# Substitutions in a minibinder against the sigma factor SigH

Target, the ECF RNA polymerase sigma factor SigH from Bacillota: MDDIQYTERALGCERRLYRVAIALLRSDADAADAIQEAVFKGWMHREALRDGERFEAWLMRILVNECRNIQRKWKGRPEPLNEQIVSAQGAPDPALQDAIRRLPERLRLPLLLHHLEGYSLREISSILKIPETTAKSRLYQARSALRQALSPEVGR

Starting minibinder, 66 residues: MNREEALEIVEKAFREFLEALRENPDNPVAQVKAAIKFLGTLHRTSWKHDGDPEEFLEEAAERLLS

This is the structural model for those sequences.
Amino acid sequence: MDDIQYTERALGCERRLYRVAIALLRSDADAADAIQEAVFKGWMHREALRDGERFEAWLMRILVNECRNIQRKWKGRPEPLNEQIVSAQGAPDPALQDAIRRLPERLRLPLLLHHLEGYSLREISSILKIPETTAKSRLYQARSALRQALSPEVGR
Amino acid sequence: MNREEALEIVEKAFREFLEALRENPDNPVAQVKAAIKFLGTLHRTSWKHDGDPEEFLEEAAERLLS
């Protein structure tokens, strides 16, 4: 894949990459940094993309790794929610948005990839580097946690 | 953000891109990284501002080339 083809395909993914990055990170600046680094690393490793793997899922895997790199710098320092994070998710229900934000990342990420971005269990397995059975189990757990968090009787 | 704020962001990003090229004349990897940063900023700003992305991209191109 030449540089023009790579750039066009990577830019075509940027909105999806941003929606995932902003959901994992607490600021627009961190999300932008993660995307730029992921696209650059994808460019460096573009010959490793297999024929049976979709470009979007492959690049999303690199992005998730970059978001985790940024998160490691945060140890012990959670940041408050900001307006851009809520806006970027596009969800109109504030209670649902808050419940999703409170999920552990291992549950939140499969949920977002499946329900917001439309990735299959196989693609989620590839993006997150987990077995498909684990991805399915985490989706079930995420839905269960959301049901409990949205109940008035069971505050979180 | 409004259109003029978005154009200022893109103009700043373009100046940084040109500086990166001048600082790295013999480093194509660094040049590609700088280009990715600029193009990412341009594209993201186009769909985050309060107007039409295609019209923004046309105006940004005119502004940067003049």

The target site is helical. Its nonpolar surface includes Ala10, Leu11, Ile35, Val39, Phe40 and Trp43, accompanied by Arg15, Tyr18, Gln36 and the acidic Asp3, Glu14, Asp28 and Glu37. The binder meets it with helix 2. Both chains have a residue 40 at the interface, so take care to distinguish them.

All structures and binding effects here are computed predictions, and experiments might show otherwise. Each design is made from, and compared with, the best one so far, called the parent sequence.

## Design 1

What happens with valine in place of the binder's Ile36 and leucine in place of Pro53?

Prediction: The design scores far below the parent sequence. Ile36 rests against target Val39 and Phe40, while Pro53, in helix 3, has no consistent target contact. The variant has no reliable placement, so contacts cannot show which substitution matters.

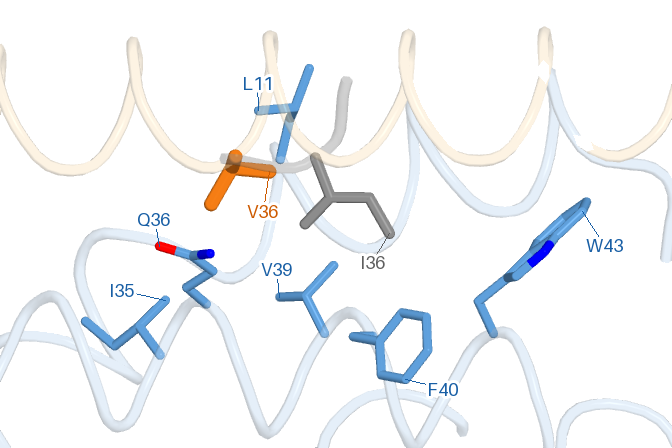
Valine (orange) in place of Ile36 (gray), with target residues including Val39 and Phe40 in blue. Each close-up shows one of several predicted models, with close polar atoms joined by dashes; the text counts only contacts that most of the models share.

## Design 2

How does the binder fare with lysine in place of Val32 and arginine in place of Lys33?

Prediction: Predicted affinity increases, and this becomes the parent sequence. Lys32 keeps valine's packing against target Trp43 and adds a salt bridge to target Asp3 and a hydrogen bond to target Thr7. Arg33, like the lysine, pairs with target Glu37 and lies against target Phe40. Elsewhere, binder Leu39 reaches target Leu11, while binder His43 loses its hydrogen bond to target Glu14. Either substitution could supply the gain.

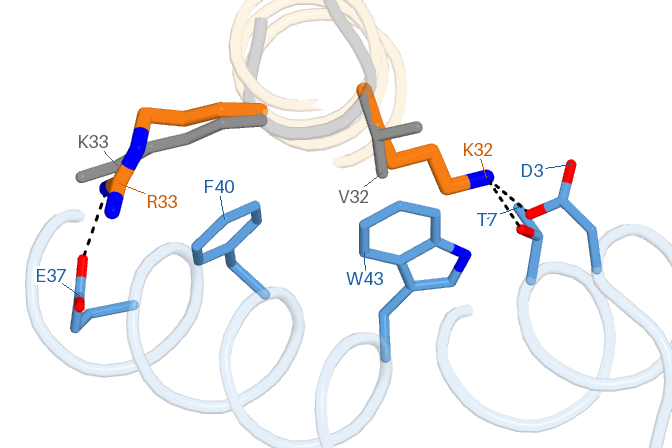
Lysine in place of Val32 and arginine in place of Lys33, near target Asp3, Thr7, Glu37 and Trp43.

## Design 3

What follows from phenylalanine in place of Lys32 and histidine in place of Arg44?

Prediction: The pair is predicted to destabilize the complex. Phe32 touches target Asp3 and Trp43 but lacks lysine's polar bonds. His44 hydrogen-bonds to target Glu14 and Asp28, whereas arginine forms a salt bridge with Glu14. Removing positive charge from an acidic site may explain the loss.

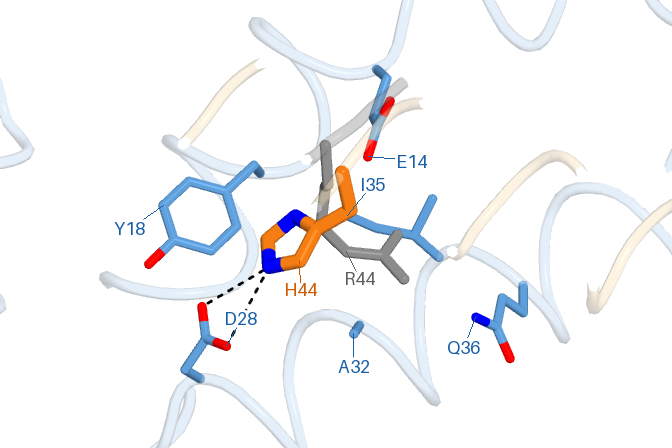
Histidine in place of Arg44, near target Glu14, Tyr18 and Asp28.

## Design 4

What about glutamate in place of Lys32 and alanine in place of Ile36?

Prediction: Predicted affinity decreases sharply, and no dependable bound arrangement emerges. Glutamate might repel target Asp3, and alanine is probably too short to cover target Val39 and Phe40, but their effects cannot be separated.

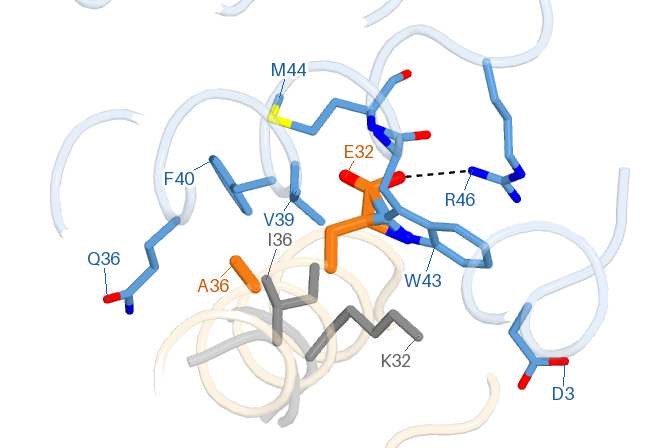
Glutamate in place of Lys32 and alanine in place of Ile36, near target Asp3, Val39 and Phe40.

## Design 5

What is the effect of methionine in place of Arg33 and phenylalanine in place of Ile36?

Prediction: Together they are predicted to be highly damaging. Methionine cannot keep arginine's salt bridge to target Glu37, and phenylalanine changes the shape offered to target Val39 and Phe40. These are only possible causes, since the binder's position is uncertain.

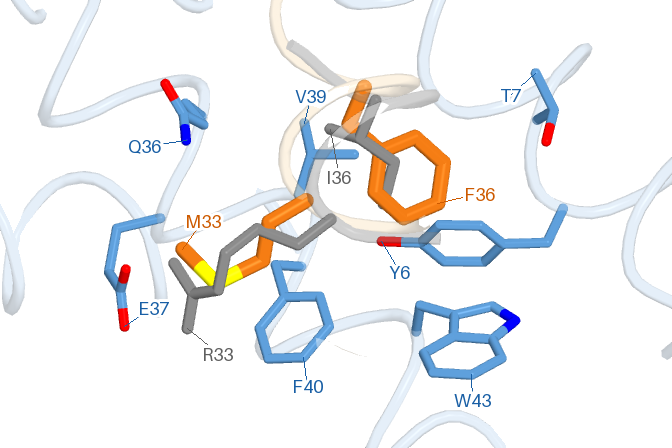
Methionine in place of Arg33 and phenylalanine in place of Ile36, near target Glu37, Val39 and Phe40.

## Design 6

What happens with phenylalanine in place of the binder's Gly40 and isoleucine in place of Phe56?

Prediction: The pair is predicted to stabilize the complex, and both substitutions are carried forward. Gly40 only grazes the target, whereas the new ring nestles among target Ala10, Leu11, Glu14, Ile35 and Val39. Binder Arg44 switches its salt bridge from target Glu14 to Asp28, and binder Leu39 leaves target Leu11. Position 56, in helix 3, makes no lasting target contact before or after. Filling a largely nonpolar pocket is therefore the likelier cause, though it is not tested alone.

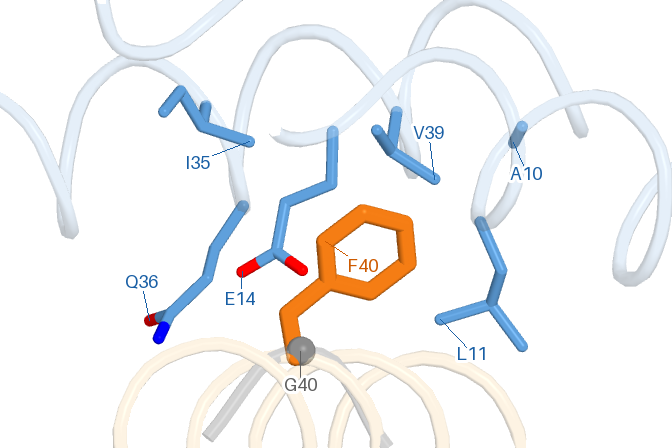
Phenylalanine in place of Gly40, among target Ala10, Leu11, Ile35 and Val39.

## Design 7

How does glutamate in place of both Lys32 and Lys48 affect the complex?

Prediction: This design scores below the parent sequence. The lysines form salt bridges with target Asp3 and Asp28, respectively, and the glutamates put negative charge beside those same acids. Binder Arg44 also loses its bridge to Asp28. Repulsion at either position could contribute.

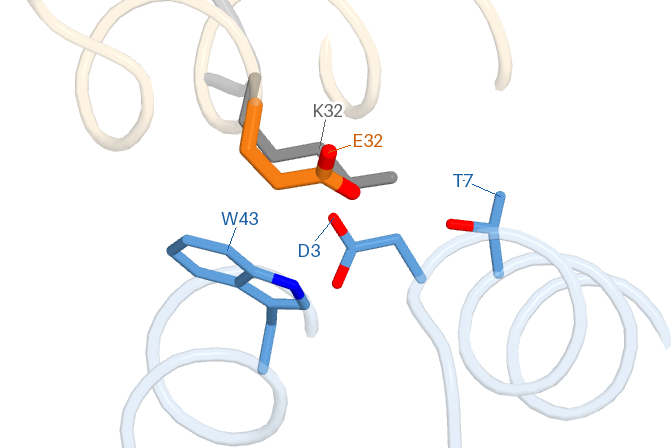
Glutamate in place of Lys32, near target Asp3, Thr7 and Trp43.

## Design 8

What does tyrosine in place of the binder's Phe40 do?

Prediction: It is predicted to be strongly deleterious. The ring gives up target Ala10, Leu11 and Val39 for Ala32 and Gln36, and binder Lys48 loses contact with target Tyr18. Tyrosine adds only a hydroxyl, so the pocket seems unable to accommodate the extra length or polarity.

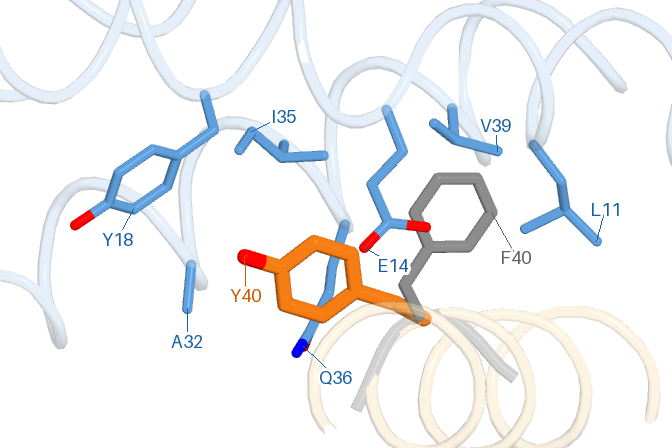
Tyrosine in place of binder Phe40, near target Leu11, Ala32, Ile35 and Gln36.

## Design 9

What about phenylalanine in place of Ile36 on its own?

Prediction: Predicted affinity decreases. The ring retains target Val39 and Phe40 and also reaches target Tyr6, Thr7 and Trp43, but binder Lys32 loses its hydrogen bond to Thr7. The wider contact may reflect crowding rather than a closer fit.

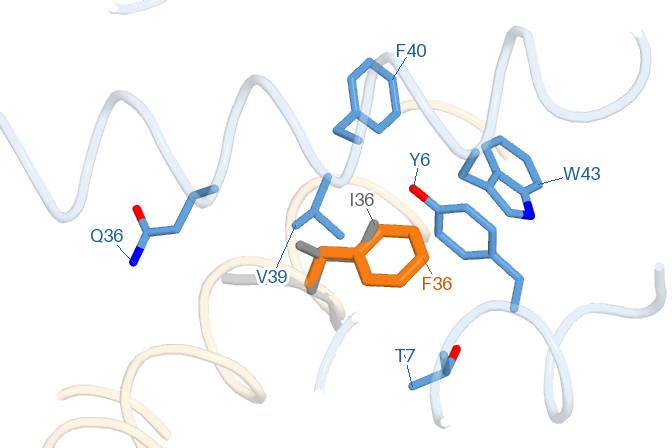
Phenylalanine in place of Ile36, near target Tyr6, Thr7, Val39, Phe40 and Trp43.

## Design 10

What follows from asparagine in place of His43?

Prediction: The substitution is predicted to be neutral and is not retained. Both side chains lie against target Leu11. Asn43 adds a hydrogen bond to target Glu14 while binder Arg44 loses its backbone hydrogen bond there, perhaps an even trade.

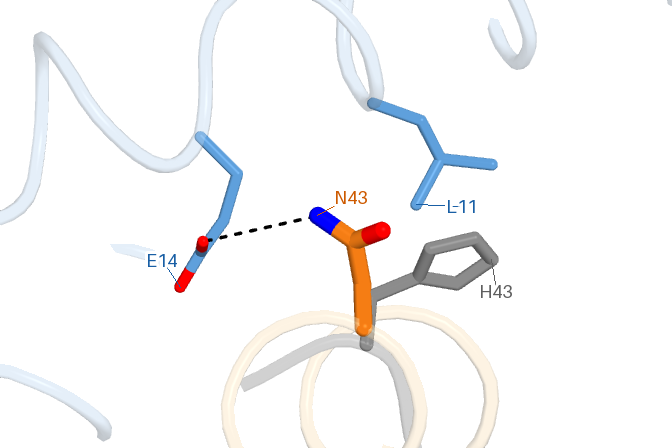
Asparagine in place of His43, beside target Leu11 and Glu14.

## Design 11

How does the binder fare with lysine in place of Arg33 and glycine in place of its Phe40?

Prediction: Restoring these starting residues is predicted to destabilize the complex. Lys33 keeps the contacts with target Glu37 and Phe40, but glycine vacates the pocket, and binder Arg44 swaps its salt bridge from target Asp28 back to Glu14. The empty pocket is the more evident explanation, although Lys33 may contribute.

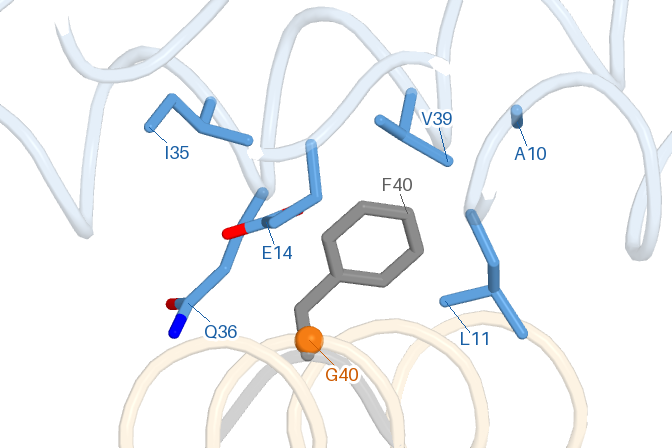
Glycine in place of binder Phe40, facing target Ala10, Leu11, Ile35 and Val39.

## Design 12

What is the effect of tyrosine in place of Lys48?

Prediction: It is predicted to be damaging. Lysine pairs with target Asp28 and both packs against and hydrogen-bonds to target Tyr18, whereas tyrosine hardly engages either. A flexible, positive side chain appears to suit this end of the site better than a neutral ring.

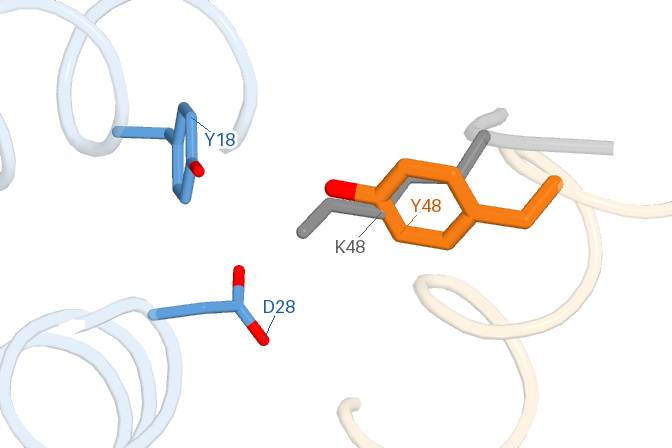
Tyrosine in place of Lys48, near target Tyr18 and Asp28.

## Design 13

What happens with glutamine in place of Lys32 and histidine in place of the binder's Phe40?

Prediction: The variant scores below the parent sequence. Gln32 keeps target Thr7 and Trp43 but loses the salt bridge to target Asp3. His40 hydrogen-bonds to target Gln36 and, like tyrosine, leaves target Ala10 and Val39. A polar ring may again fit the pocket poorly, though neither substitution is isolated.

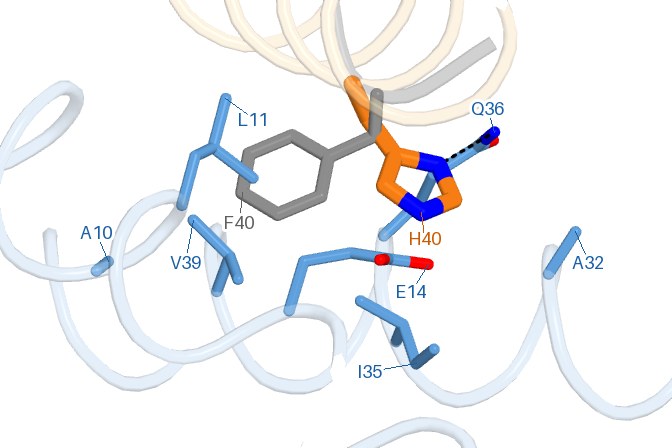
Histidine in place of binder Phe40, near target Leu11, Ile35, Gln36 and Val39.

## Design 14

What does isoleucine in place of Trp47 do?

Prediction: It is predicted to be advantageous and joins the parent sequence. Tryptophan lies against target Arg15 and Tyr18, while isoleucine keeps only Arg15. Binder His43 now packs against target Glu14, binder Arg44 moves its salt bridge from target Asp28 to Glu14, and binder Lys48 loses its hydrogen bond to target Tyr18. The smaller side chain may let its neighbours settle better, but the contacts do not clearly explain the gain.

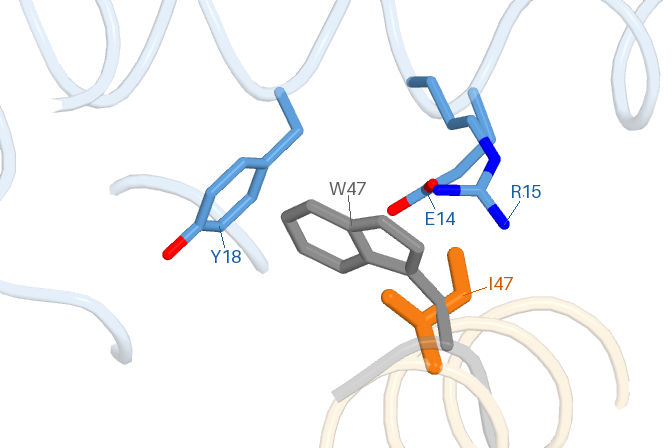
Isoleucine in place of Trp47, near target Glu14, Arg15 and Tyr18.

## Design 15

What about asparagine in place of both the binder's Lys37 and Phe40?

Prediction: Predicted affinity decreases steeply, and the binder cannot be placed with confidence. In the parent sequence, Lys37 leans on target Gln36 and binder Phe40 fills the pocket. Short, polar asparagine is probably a poor replacement for such packing at one or both positions.

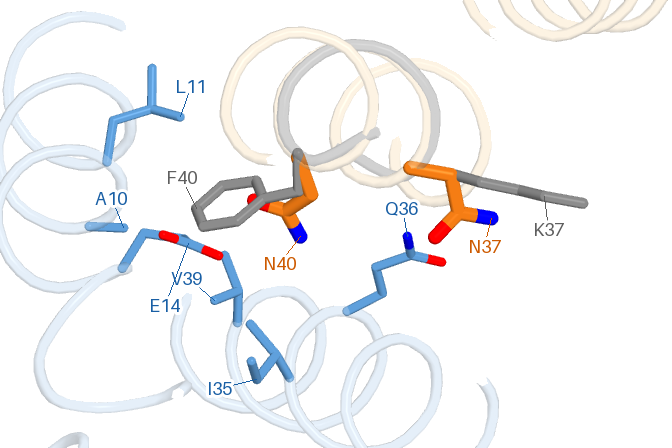
Asparagine in place of binder Lys37 and Phe40, overlaid on the parent's pose near target Leu11, Gln36 and Val39.

## Design 16

What follows from valine in place of Lys32?

Prediction: It is predicted to be tolerated, scoring about level with the parent sequence, which keeps lysine. Valine still packs against target Trp43 but makes no bonds to target Asp3 or Thr7. Those bonds apparently add little here, hinting that Arg33 matters in design 2, although the surrounding sequence has since changed.

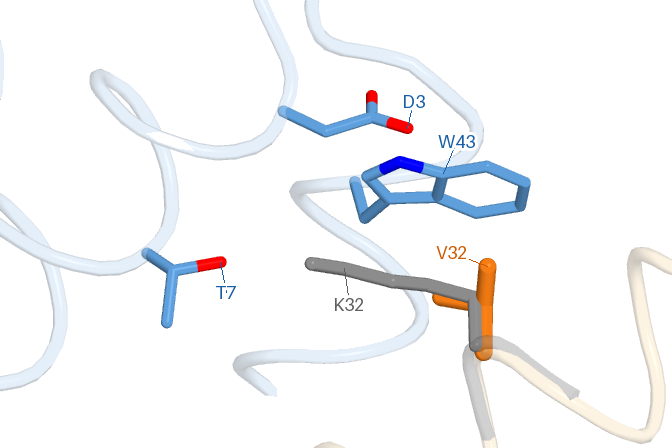
Valine in place of Lys32, near target Asp3, Thr7 and Trp43.

## Design 17

How do proline in place of Val29 and glycine in place of Arg33 affect the complex?

Prediction: They are predicted to destabilize it severely. Valine's packing against target Phe40 and Trp43 gives way to a backbone hydrogen bond with Trp43, and the salt bridge to target Glu37 disappears. The binder shifts, taking its Ile36 from target Val39 and Phe40 to Asp3, Tyr6 and Trp43. Lost side-chain contacts may be responsible, and both new residues can also unsettle a helix.

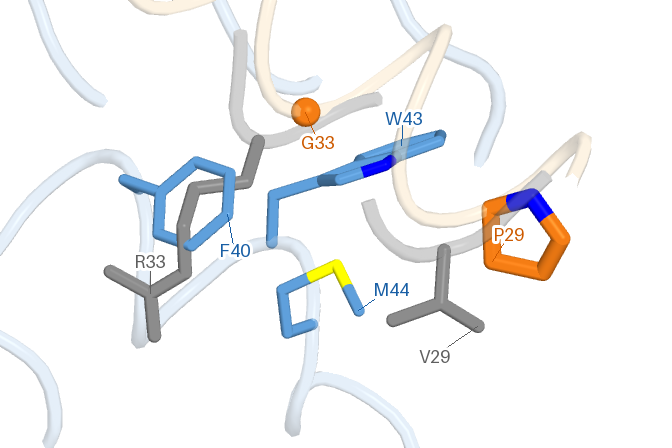
Proline in place of Val29 and glycine in place of Arg33, near target Phe40 and Trp43, with the parent overlaid on the new pose.

## Design 18

What happens with methionine in place of Arg33 and leucine in place of the binder's Phe40?

Prediction: The design scores far below the parent sequence and has no trustworthy bound structure. Methionine removes the charge that pairs with target Glu37, as in design 5, and leucine may fill the pocket less well than a flat ring. The share due to each is unknown.

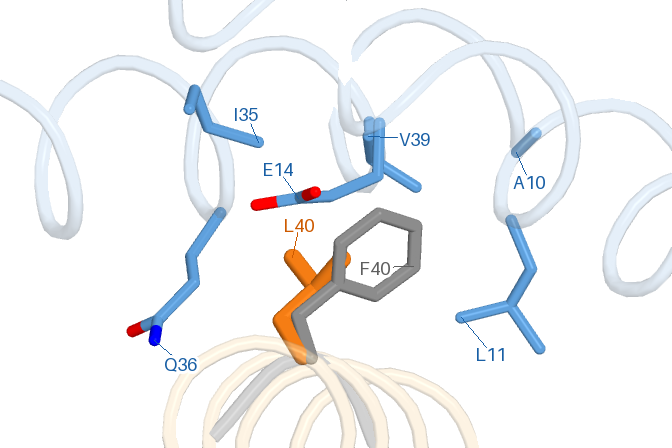
Leucine in place of binder Phe40, overlaid on the parent's pose near target Leu11, Ile35 and Val39.

## Design 19

What is the effect of tyrosine in place of Arg44?

Prediction: It is predicted to be highly deleterious. Tyrosine still packs against target Tyr18 and gains a hydrogen bond to target Asp28, but target Glu14 loses both the salt bridge and its contact with binder His43. As design 3 also suggests, hydrogen bonds seem not to replace a positive charge near these acids.

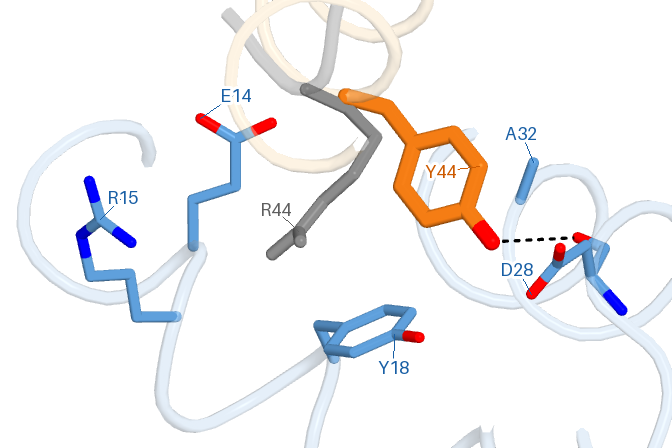
Tyrosine in place of Arg44, near target Glu14, Tyr18 and Asp28.

## What the target wants from a binder

The best sequence overall is design 14: MNREEALEIVEKAFREFLEALRENPDNPVAQKRAAIKFLFTLHRTSIKHDGDPEEILEEAAERLLS

It carries Lys32, Arg33, Phe40, Ile47 and Ile56, scores far above the starting binder, and has a confidently predicted interface.

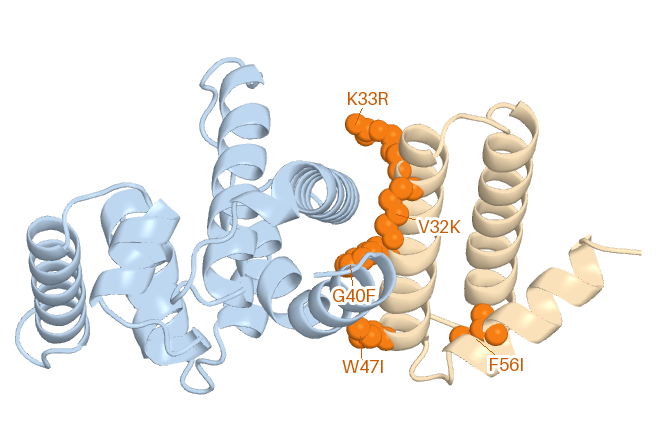
The final complex, with the target pale blue, the binder pale orange and side chains that differ from the start as orange spheres.

The predictions favor a binder helix with a nonpolar center flanked by positive charges. At the center, they prefer phenylalanine at binder position 40, in the pocket lined by target Ala10, Leu11, Ile35 and Val39, and isoleucine at 36, against target Val39 and Phe40. Binder Val29 extends this packing to target Trp43, and at position 47 isoleucine is preferred to tryptophan.

The favored charges are binder Arg33, Arg44 and Lys48, facing target Glu37, Glu14 and Asp28, respectively, although position 33 is never varied alone. There is more latitude at binder position 32, which accepts lysine or valine, and at 43, which accepts histidine or asparagine.

Single substitutions in the binder argue against tyrosine at 40, 44 or 48 and phenylalanine at 36. With less certainty, because the evidence comes from pairs, the predictions also disfavor shrinking residue 36, putting small or polar residues at 40, removing the charge at 33, and setting glutamate beside the target's acids.